# Refining a minibinder against UreE

The target was the urease accessory protein UreE from Proteus mirabilis.

Target sequence: MKKFTQIIDQQKALELTSTEKPKLTLCLTMDERTKSRLKVALSDGQEAGLFLPRGTVLKEGDILLSEEGDVVTIEAAKEQVSTVYSDDPLLLARVCYHLGNRHVPLQIEAGWCRYFHDHVLDDMARGLGATVVVGLEKYQPEPGAYGGSSGGHHHHHDHHH

Starting minibinder, 63 residues: MKLTEEQIDAIAEILRKQEHKDGDIFREGMRALGVTDDEEQQAEFPKIVRAVARLRREARAAQ

This is the structural model for those sequences.
């Protein structure tokens, strides 16, 4: 079983990648991309293990190197999410504020934000006047904004507010 | 590749009748019109969202 132990930059990946070998990818959900130890299946069906430093969070396009010299590219799996659109920056800021106050992990972009689909949160965003689109999308929330300090701290659901 | 206003309205007309906006329909509509890159598709979402809202208002006013 291959063991992927380090993230490498694109320059090193180019030095190690041959045009003779197919590109290997690893498609992971957001939860899986937070694991330092994980048994995974590569795009060619091979089993592999992730053995990464604690606190590593993988993102779309990250490149991993195995102990054997194999290279794999991370793909963010599409997951069921809600995307909130507004061309009013103040409205979008208010939506993000209320979601953050509920400790919702949130991806924030110009003109939209994204969270795991939840009909209660969707209704709240619509009630503020925003448009919500539900679908399968790649998801990368803001790092550390939602209680990512899991080293001994208790972490409550959004219903405590 | 960017969608024309007519193409945006065509996709939005399909979507305005839906209670919940399904992102897969947005992306499939764009793919059928030749916009296949995920990032290019994502850039068109706000335009389609605005068109859906406008077409809904116009449909109610024509009642």
């Amino acid at each position: 079983m291959k063991k992927f132990t380090q993230i490498i930059d694109q320059q090193k990946a180019l030095e190690l990648t041959s045009t003779e070998k197919p590109k290997l990818t690893l498609c992971l959900t957001m939860d899986e991309r937070t694991k330092s130890r994980l048994k995974v299946a590569l795009s060619d069906g091979q089993e592999a293990g992730l053995f990464l430093p604690r606190g590593t969070v993988l993102k779309e396009g990250d490149i991993l190197l195995s102990e054997e010299g194999d290279v794999v590219t991370i793909e963010a799996a599409k997951e069921q999410v809600s995307t909130v659109y507004s061309d009013d920056p103040l409205l979008l800021a208010r939506v993000c504020y209320h979601l953050g106050n509920r400790h919702v992990p949130l991806q924030i972009e110009a003109g939209w934000c994204r969270y795991f689909h939840d009909h209660v949160l969707d209704d709240m965003a619509r009630g503020l006047g925003a448009t919500v689109v539900v679908g399968l999308e790649k998801y990368q929330p803001e790092p550390g904004a939602y209680g990512g300090s899991s080293g001994g701290h208790h972490h409550h659901h959004d219903h405590h507010h | 590749m960017k969608l024309t206003e007519e193409q945006i309205d065509a996709i939005a007309e399909i979507l305005r009748k839906q209670e919940h906006k399904d992102g897969d329909i947005f992306r499939e509509g764009m793919r059928a019109l030749g916009v296949t890159d995920d990032e290019e598709q994502q850039a068109e979402f706000p335009k389609i969202v605005r068109a859906v809202a406008r077409l809904r208002r116009e449909a109610r006013a024509a009642q």

The site lay mostly on the target's β-strands. A binder loop and the start of helix 2 ran along target V133 and V134, making backbone hydrogen bonds to V134, while binder helix 3 covered target Y85 and reached W112, R114 and T131. Charged target residues, including K78, D87, R126 and E137, completed the site.

All structures here were models, and effects on binding were computed from them rather than measured.

## Trial 1: R27K, F45Y, R50M

Together, R27K, F45Y and R50M were predicted to be deleterious. Binder R27 in helix 2 had formed a salt bridge with target E137, while F45 and R50 in helix 3 had rested against target Y85 and D87, respectively. The variant could not be placed reliably, leaving the cause unclear.

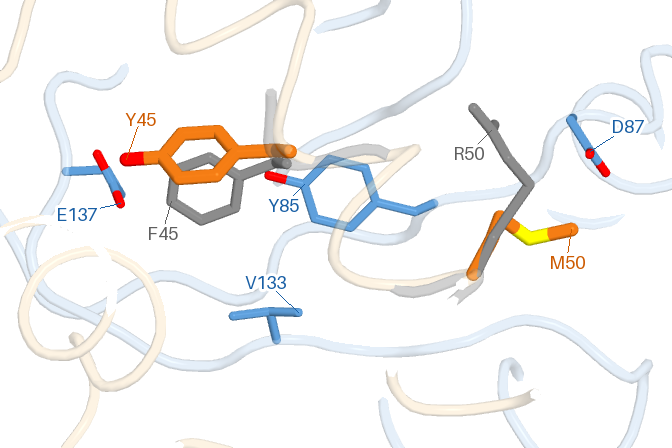
F45Y and R50M overlaid on the earlier pose near target Y85 and D87, with old side chains gray, new ones orange and target residues blue. Here and below, any dashes link polar atoms that lie close in one sampled model; the discussion ignores those that don't recur across predictions.

## Trial 2: H20P, D24E, E40D

Predicted binding was reduced by H20P, D24E and E40D. Binder loop residue H20 had hydrogen-bonded to target R126, which a proline side chain cannot do. Binder D24 had only grazed target L136, and E40 had no steady partner. Without a dependable pose, no single mutation could be blamed.

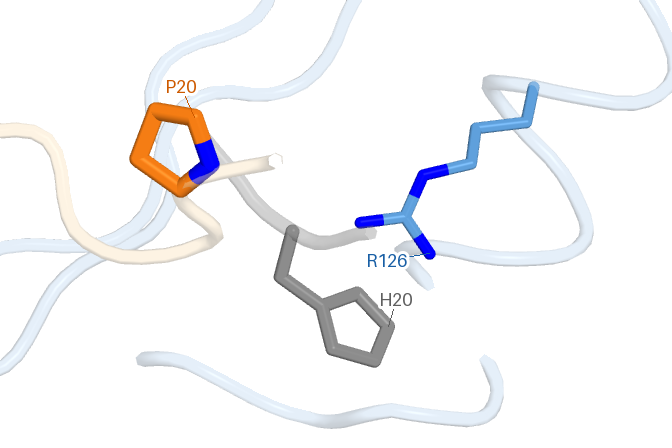
H20P overlaid on the earlier pose beside target R126.

## Trial 3: K21Y, D22Y, R27K

The modelled interaction got weaker with K21Y, D22Y and R27K. Binder K21 had lain against target V133 and shared a backbone hydrogen bond with V134, while binder D22 brushed both. Bulky rings may have disturbed this loop, or lysine may have paired less well with target E137, but the new arrangement was uncertain.

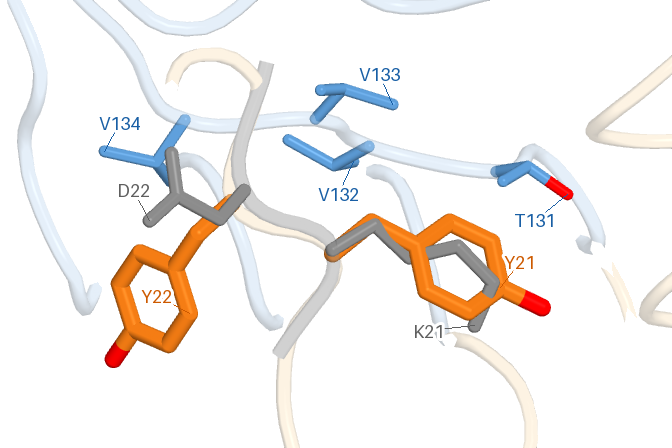
K21Y and D22Y beside target T131 through V134.

## Trial 4: P46L, R50N

P46L and R50N were expected to hurt considerably. In helix 3, binder P46 had sat against target Y85, and R50 against target D87. Leucine needs more room than proline, and asparagine lacks arginine's reach and charge. Either could have mattered, though no trustworthy pose emerged.

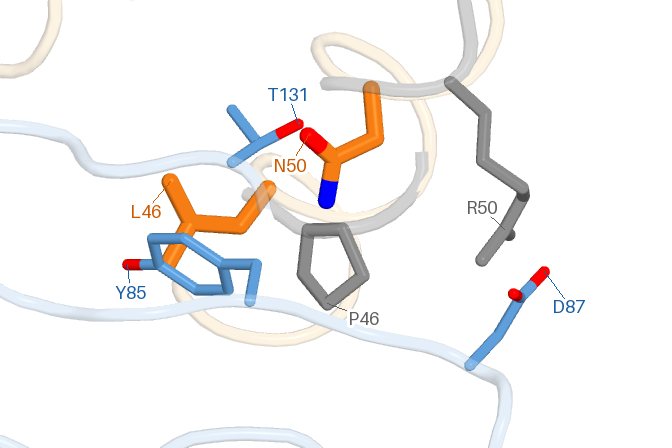
P46L and R50N overlaid on the earlier pose near target Y85, D87 and T131.

## Trial 5: F45A

F45A alone was predicted to be deleterious. It removed the binder ring that had leaned on target Y85, and the variant's placement became uncertain. In the starting design, at least, that packing may have helped seat helix 3.

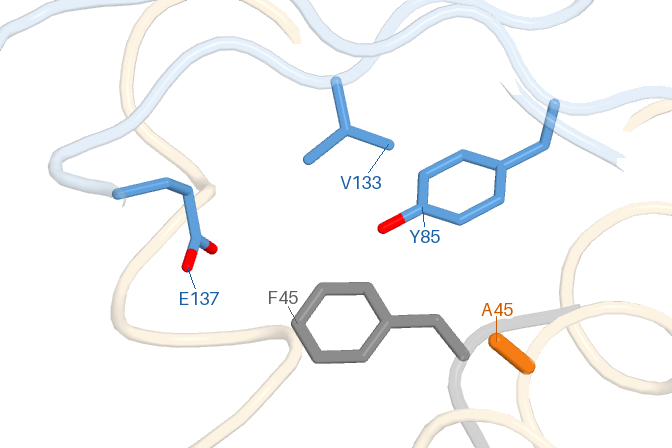
F45A with target Y85, V133 and E137.

## Trial 6: F45D

F45D sharply reduced predicted binding. No reliable pose was available, but a charged group beside the ring of target Y85 would plausibly cost more than alanine did, because aspartate gives up its surrounding water reluctantly.

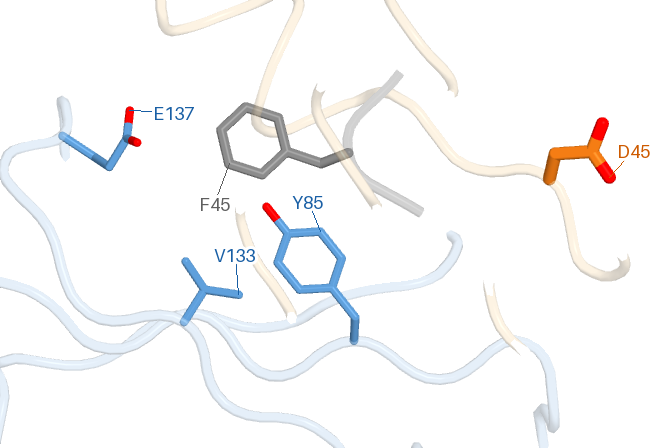
F45D overlaid on the earlier pose near target Y85, V133 and E137.

## Trial 7: K21P

K21P was predicted to be beneficial and gave the best design so far. Lysine's packing against target V133 and backbone bond to V134 gave way to light contacts along target T131 to V134. Those contacts did not explain the gain, although proline may have stiffened the binder loop in a useful shape.

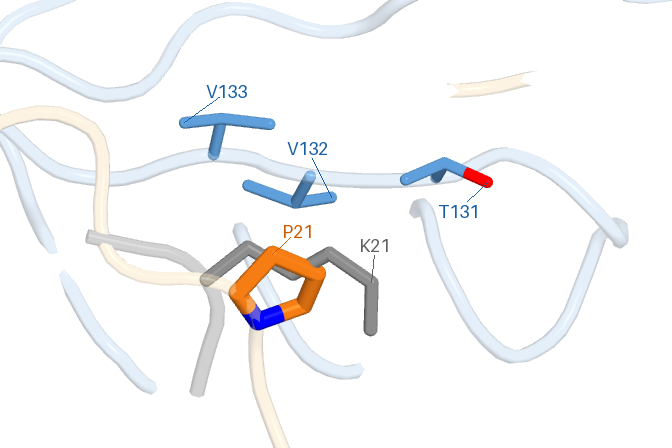
K21P beside target T131, V132 and V133.

## Trial 8: D24V, F26I, R27E

Added to the K21P design, D24V, F26I and R27E made the modelled interaction much weaker. In helix 2, binder D24 had skimmed target V134 to L136, and F26 had touched target V133. Reversing the charge of binder R27 could have turned its attraction to target E137 into repulsion, but the pose was unresolved and the effects inseparable.

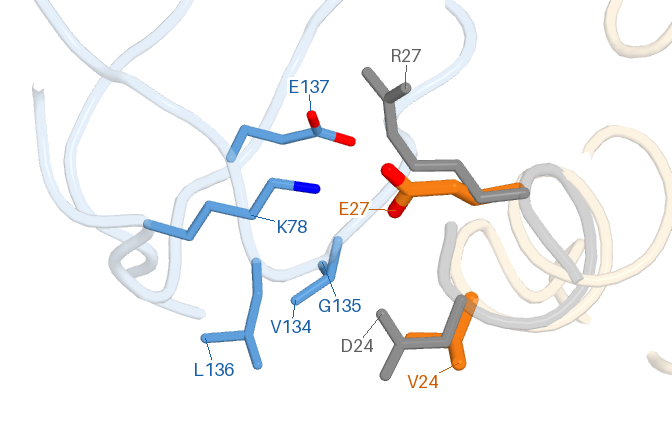
D24V and R27E overlaid on the earlier pose near target K78, L136 and E137.

## Trial 9: R27E, Q42S, V49E

R27E, Q42S and V49E were predicted to be strongly deleterious. Binder Q42 had hydrogen-bonded to target Y85 and R114 and lain against W112, while binder V49 covered target Y85 and T131. The new contacts were uncertain, but serine was probably too short, and the glutamates put negative charge near target E137 and into a packed spot.

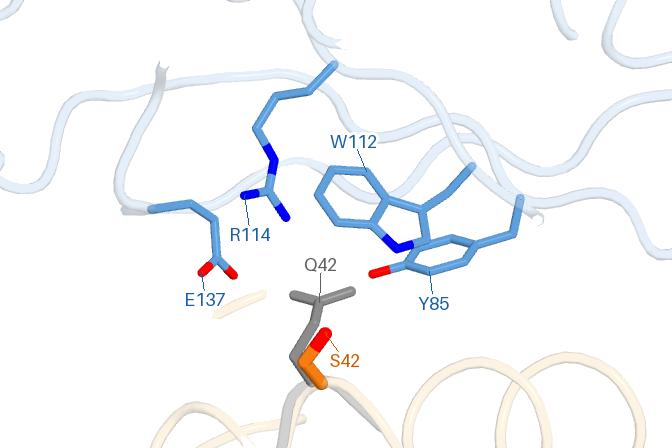
Q42S overlaid on the earlier pose near target Y85, W112 and R114.

## Trial 10: H20E, D24I, Q42L

H20E, D24I and Q42L were expected to hurt badly. Leucine could not reproduce the hydrogen bonds from binder Q42 to target Y85 and R114. The other mutations altered side chains beside target R126 and L136, and with no credible pose their share remained unknown.

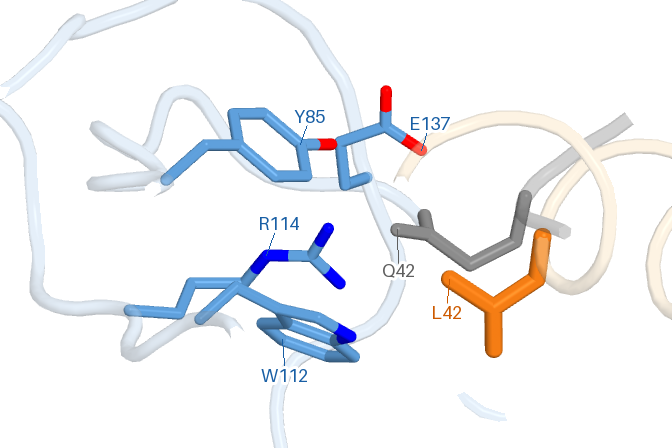
Q42L with target Y85, W112 and R114.

## Trial 11: F45A, A53E

F45A with A53E improved predicted binding, and both were carried forward. Binder A45 still touched target Y85, while E53 gained a hydrogen bond to target T131 where alanine had made no steady contact. F45A alone had been unfavorable in trial 5, so this extra hold on helix 3, the earlier K21P, or both may have made the ring dispensable.

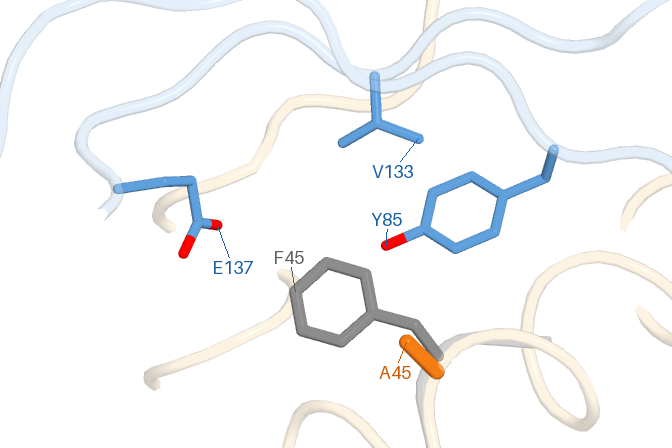
F45A near target Y85, V133 and E137.

## Trial 12: H20P, G23A, E44Y

The modelled interaction got stronger with H20P, G23A and E44Y, and all were kept. Binder P20 traded the hydrogen bond to target R126 for packing against V134. Binder A23 retained the backbone bond to target V134 and added contact with G135 and E137, whereas binder position 44 still had no steady partner. The added packing may have outweighed losses elsewhere, including the salt bridge from binder D38 to target K78.

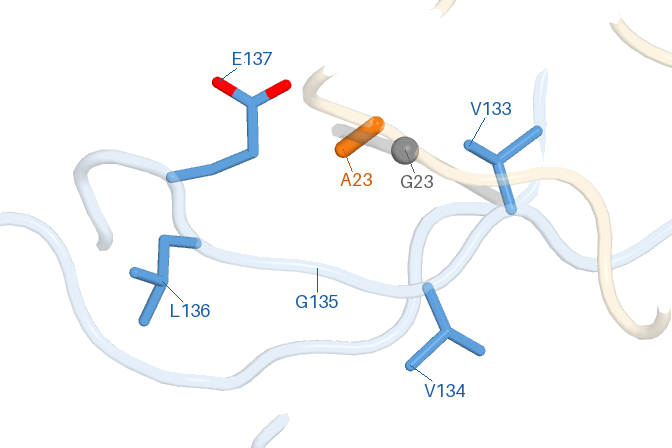
G23A beside target V133 through E137.

## Trial 13: P20E, D22M, V49I

P20E, D22M and V49I were expected to hurt. Binder E20 still touched target V134 and formed a salt bridge with R126, but it also approached the negative target D122, perhaps offsetting that attraction. Binder M22 and I49 kept their predecessors' partners, so the cause was not isolated.

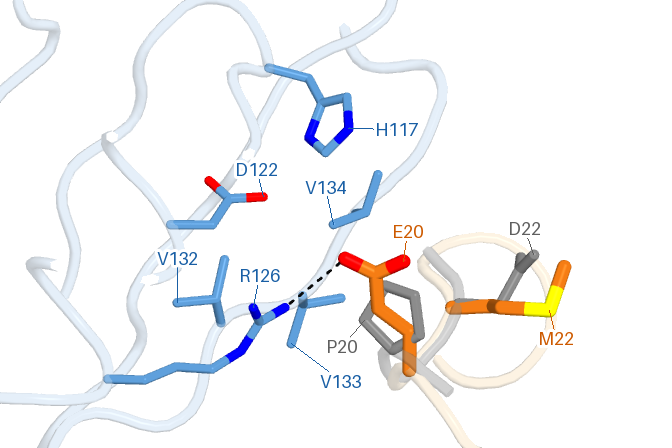
P20E and D22M with target D122, R126, V133 and V134.

## Trial 14: P20Y, D22W, Q42D

Predicted binding fell with P20Y, D22W and Q42D. The new binder rings lay against target R126 and V134, respectively. Binder D42 stayed against target W112 but hydrogen-bonded to Y85 instead of R114, and binder E53 lost its packing against target T131. Those losses may have exceeded what the rings added.

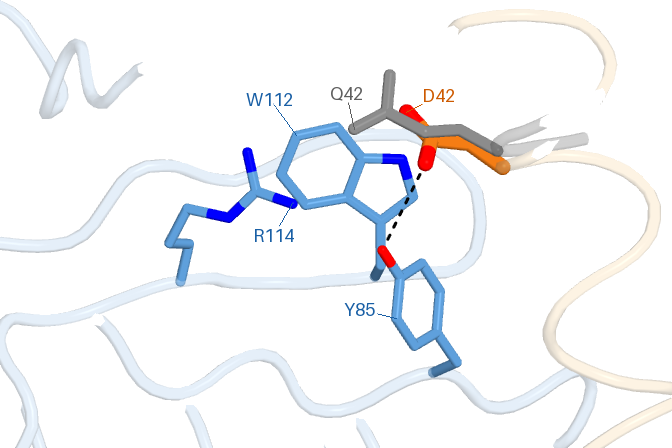
Q42D with target Y85, W112 and R114.

## Trial 15: A45S, R56E

A45S and R56E were predicted to be highly deleterious. Serine added a polar group where binder A45 had met the ring of target Y85, possibly a poor match, as with aspartate earlier. Binder R56 had only brushed target T131, but its charge reversal could also have mattered. The variant had no convincing placement.

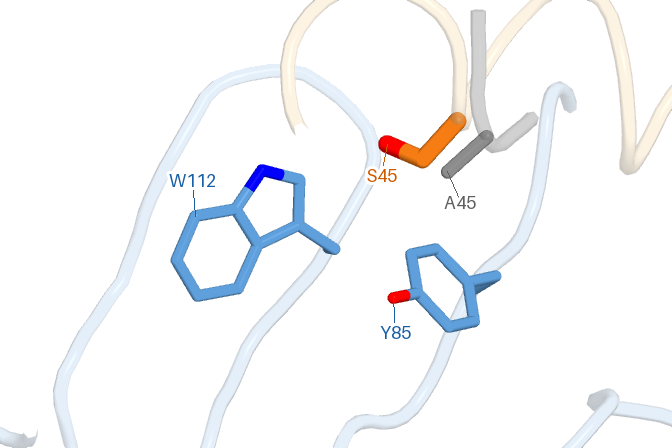
A45S with target Y85 and W112.

## Trial 16: P20H, A23G, F26M

P20H, A23G and F26M were expected to help, giving a new best design so far. Restored binder H20 regained its hydrogen bond to target R126, and G23 kept the backbone bond to target V134. Binder D24 now touched target G135 and hydrogen-bonded to the backbone of L136, perhaps because glycine allowed a closer approach. Binder M26 lightly contacted target Y85 and V133, where F26 had by then lacked a steady partner. Credit could not be divided among the mutations.

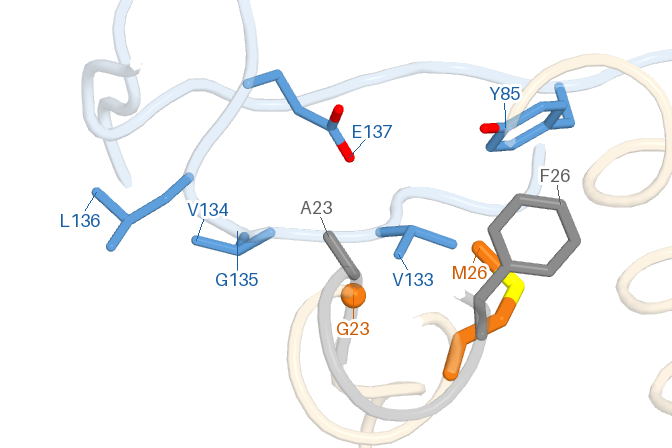
A23G and F26M with target Y85 and V133 through E137.

## Trial 17: Q42W, V49Q

The modelled interaction got far weaker with Q42W and V49Q. The binder adopted a different pose, with W42 spread over target T83, Y85, W112 and V133 but lacking glutamine's hydrogen bonds. Binder Q49 left target Y85 and T131 for V134. The new contacts apparently could not replace the original seating of helix 3.

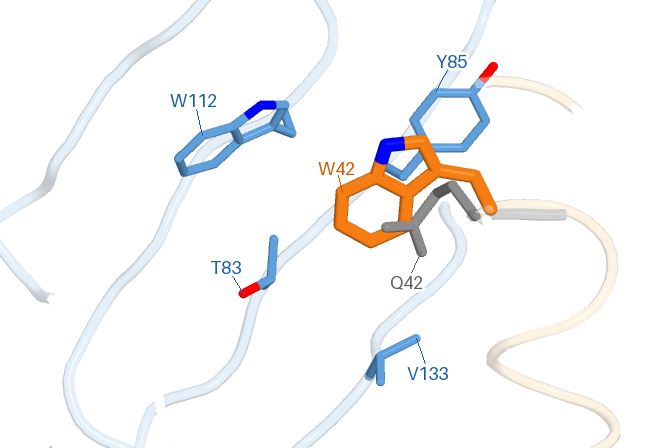
Q42W with target T83, Y85, W112 and V133, with the old binder overlaid on the new pose.

## Trial 18: Q42F, R50Y

Q42F and R50Y reduced predicted binding. Binder F42 remained against target W112 but lost the hydrogen bonds to Y85 and R114. Binder Y50 stretched along target Y85 to D87 and bonded to the D87 backbone. That wider contact may not have repaid the loss of glutamine's bonds or arginine's charge.

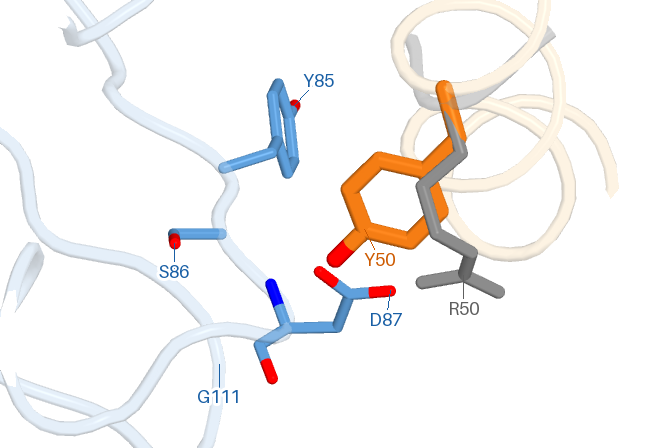
R50Y with target Y85, S86 and D87.

## The resulting design and its interface

The overall best came from trial 16. It carried K21P, F26M, E44Y, F45A and A53E, and its predicted binding was greatly improved over the start, with a confidently modelled interface.

Final sequence: MKLTEEQIDAIAEILRKQEHPDGDIMREGMRALGVTDDEEQQAYAPKIVRAVERLRREARAAQ

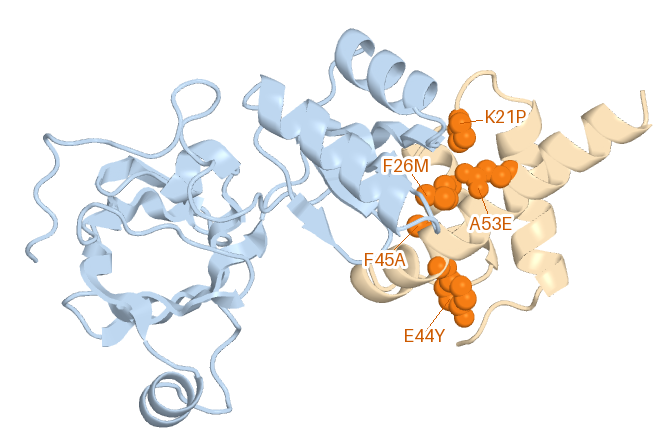
The final complex, with the target pale blue, the binder pale orange and side chains that differ from the start as orange spheres.

The predictions favored a binder whose helix 3 covered target Y85 with compact, nonpolar residues: A45, P46 and V49. Alanine at 45 was favorable only alongside P21 and E53. Around this patch, binder Q42 hydrogen-bonded to target Y85 and R114, binder E53 bonded to target T131, and binder R50 lay against target D87.

Along the target strand from V133 to E137, the models favored proline at binder position 21 and a small residue at 23, whose backbone bonded to target V134. Polar side chains completed the fit, pairing binder H20, D24, R27 and D38 with target R126, the L136 backbone, E137 and K78, respectively.

The predictions argued against polar or charged residues at binder positions 45 and 49, and against replacing Q42 or R27, although most of that evidence came from combined mutations.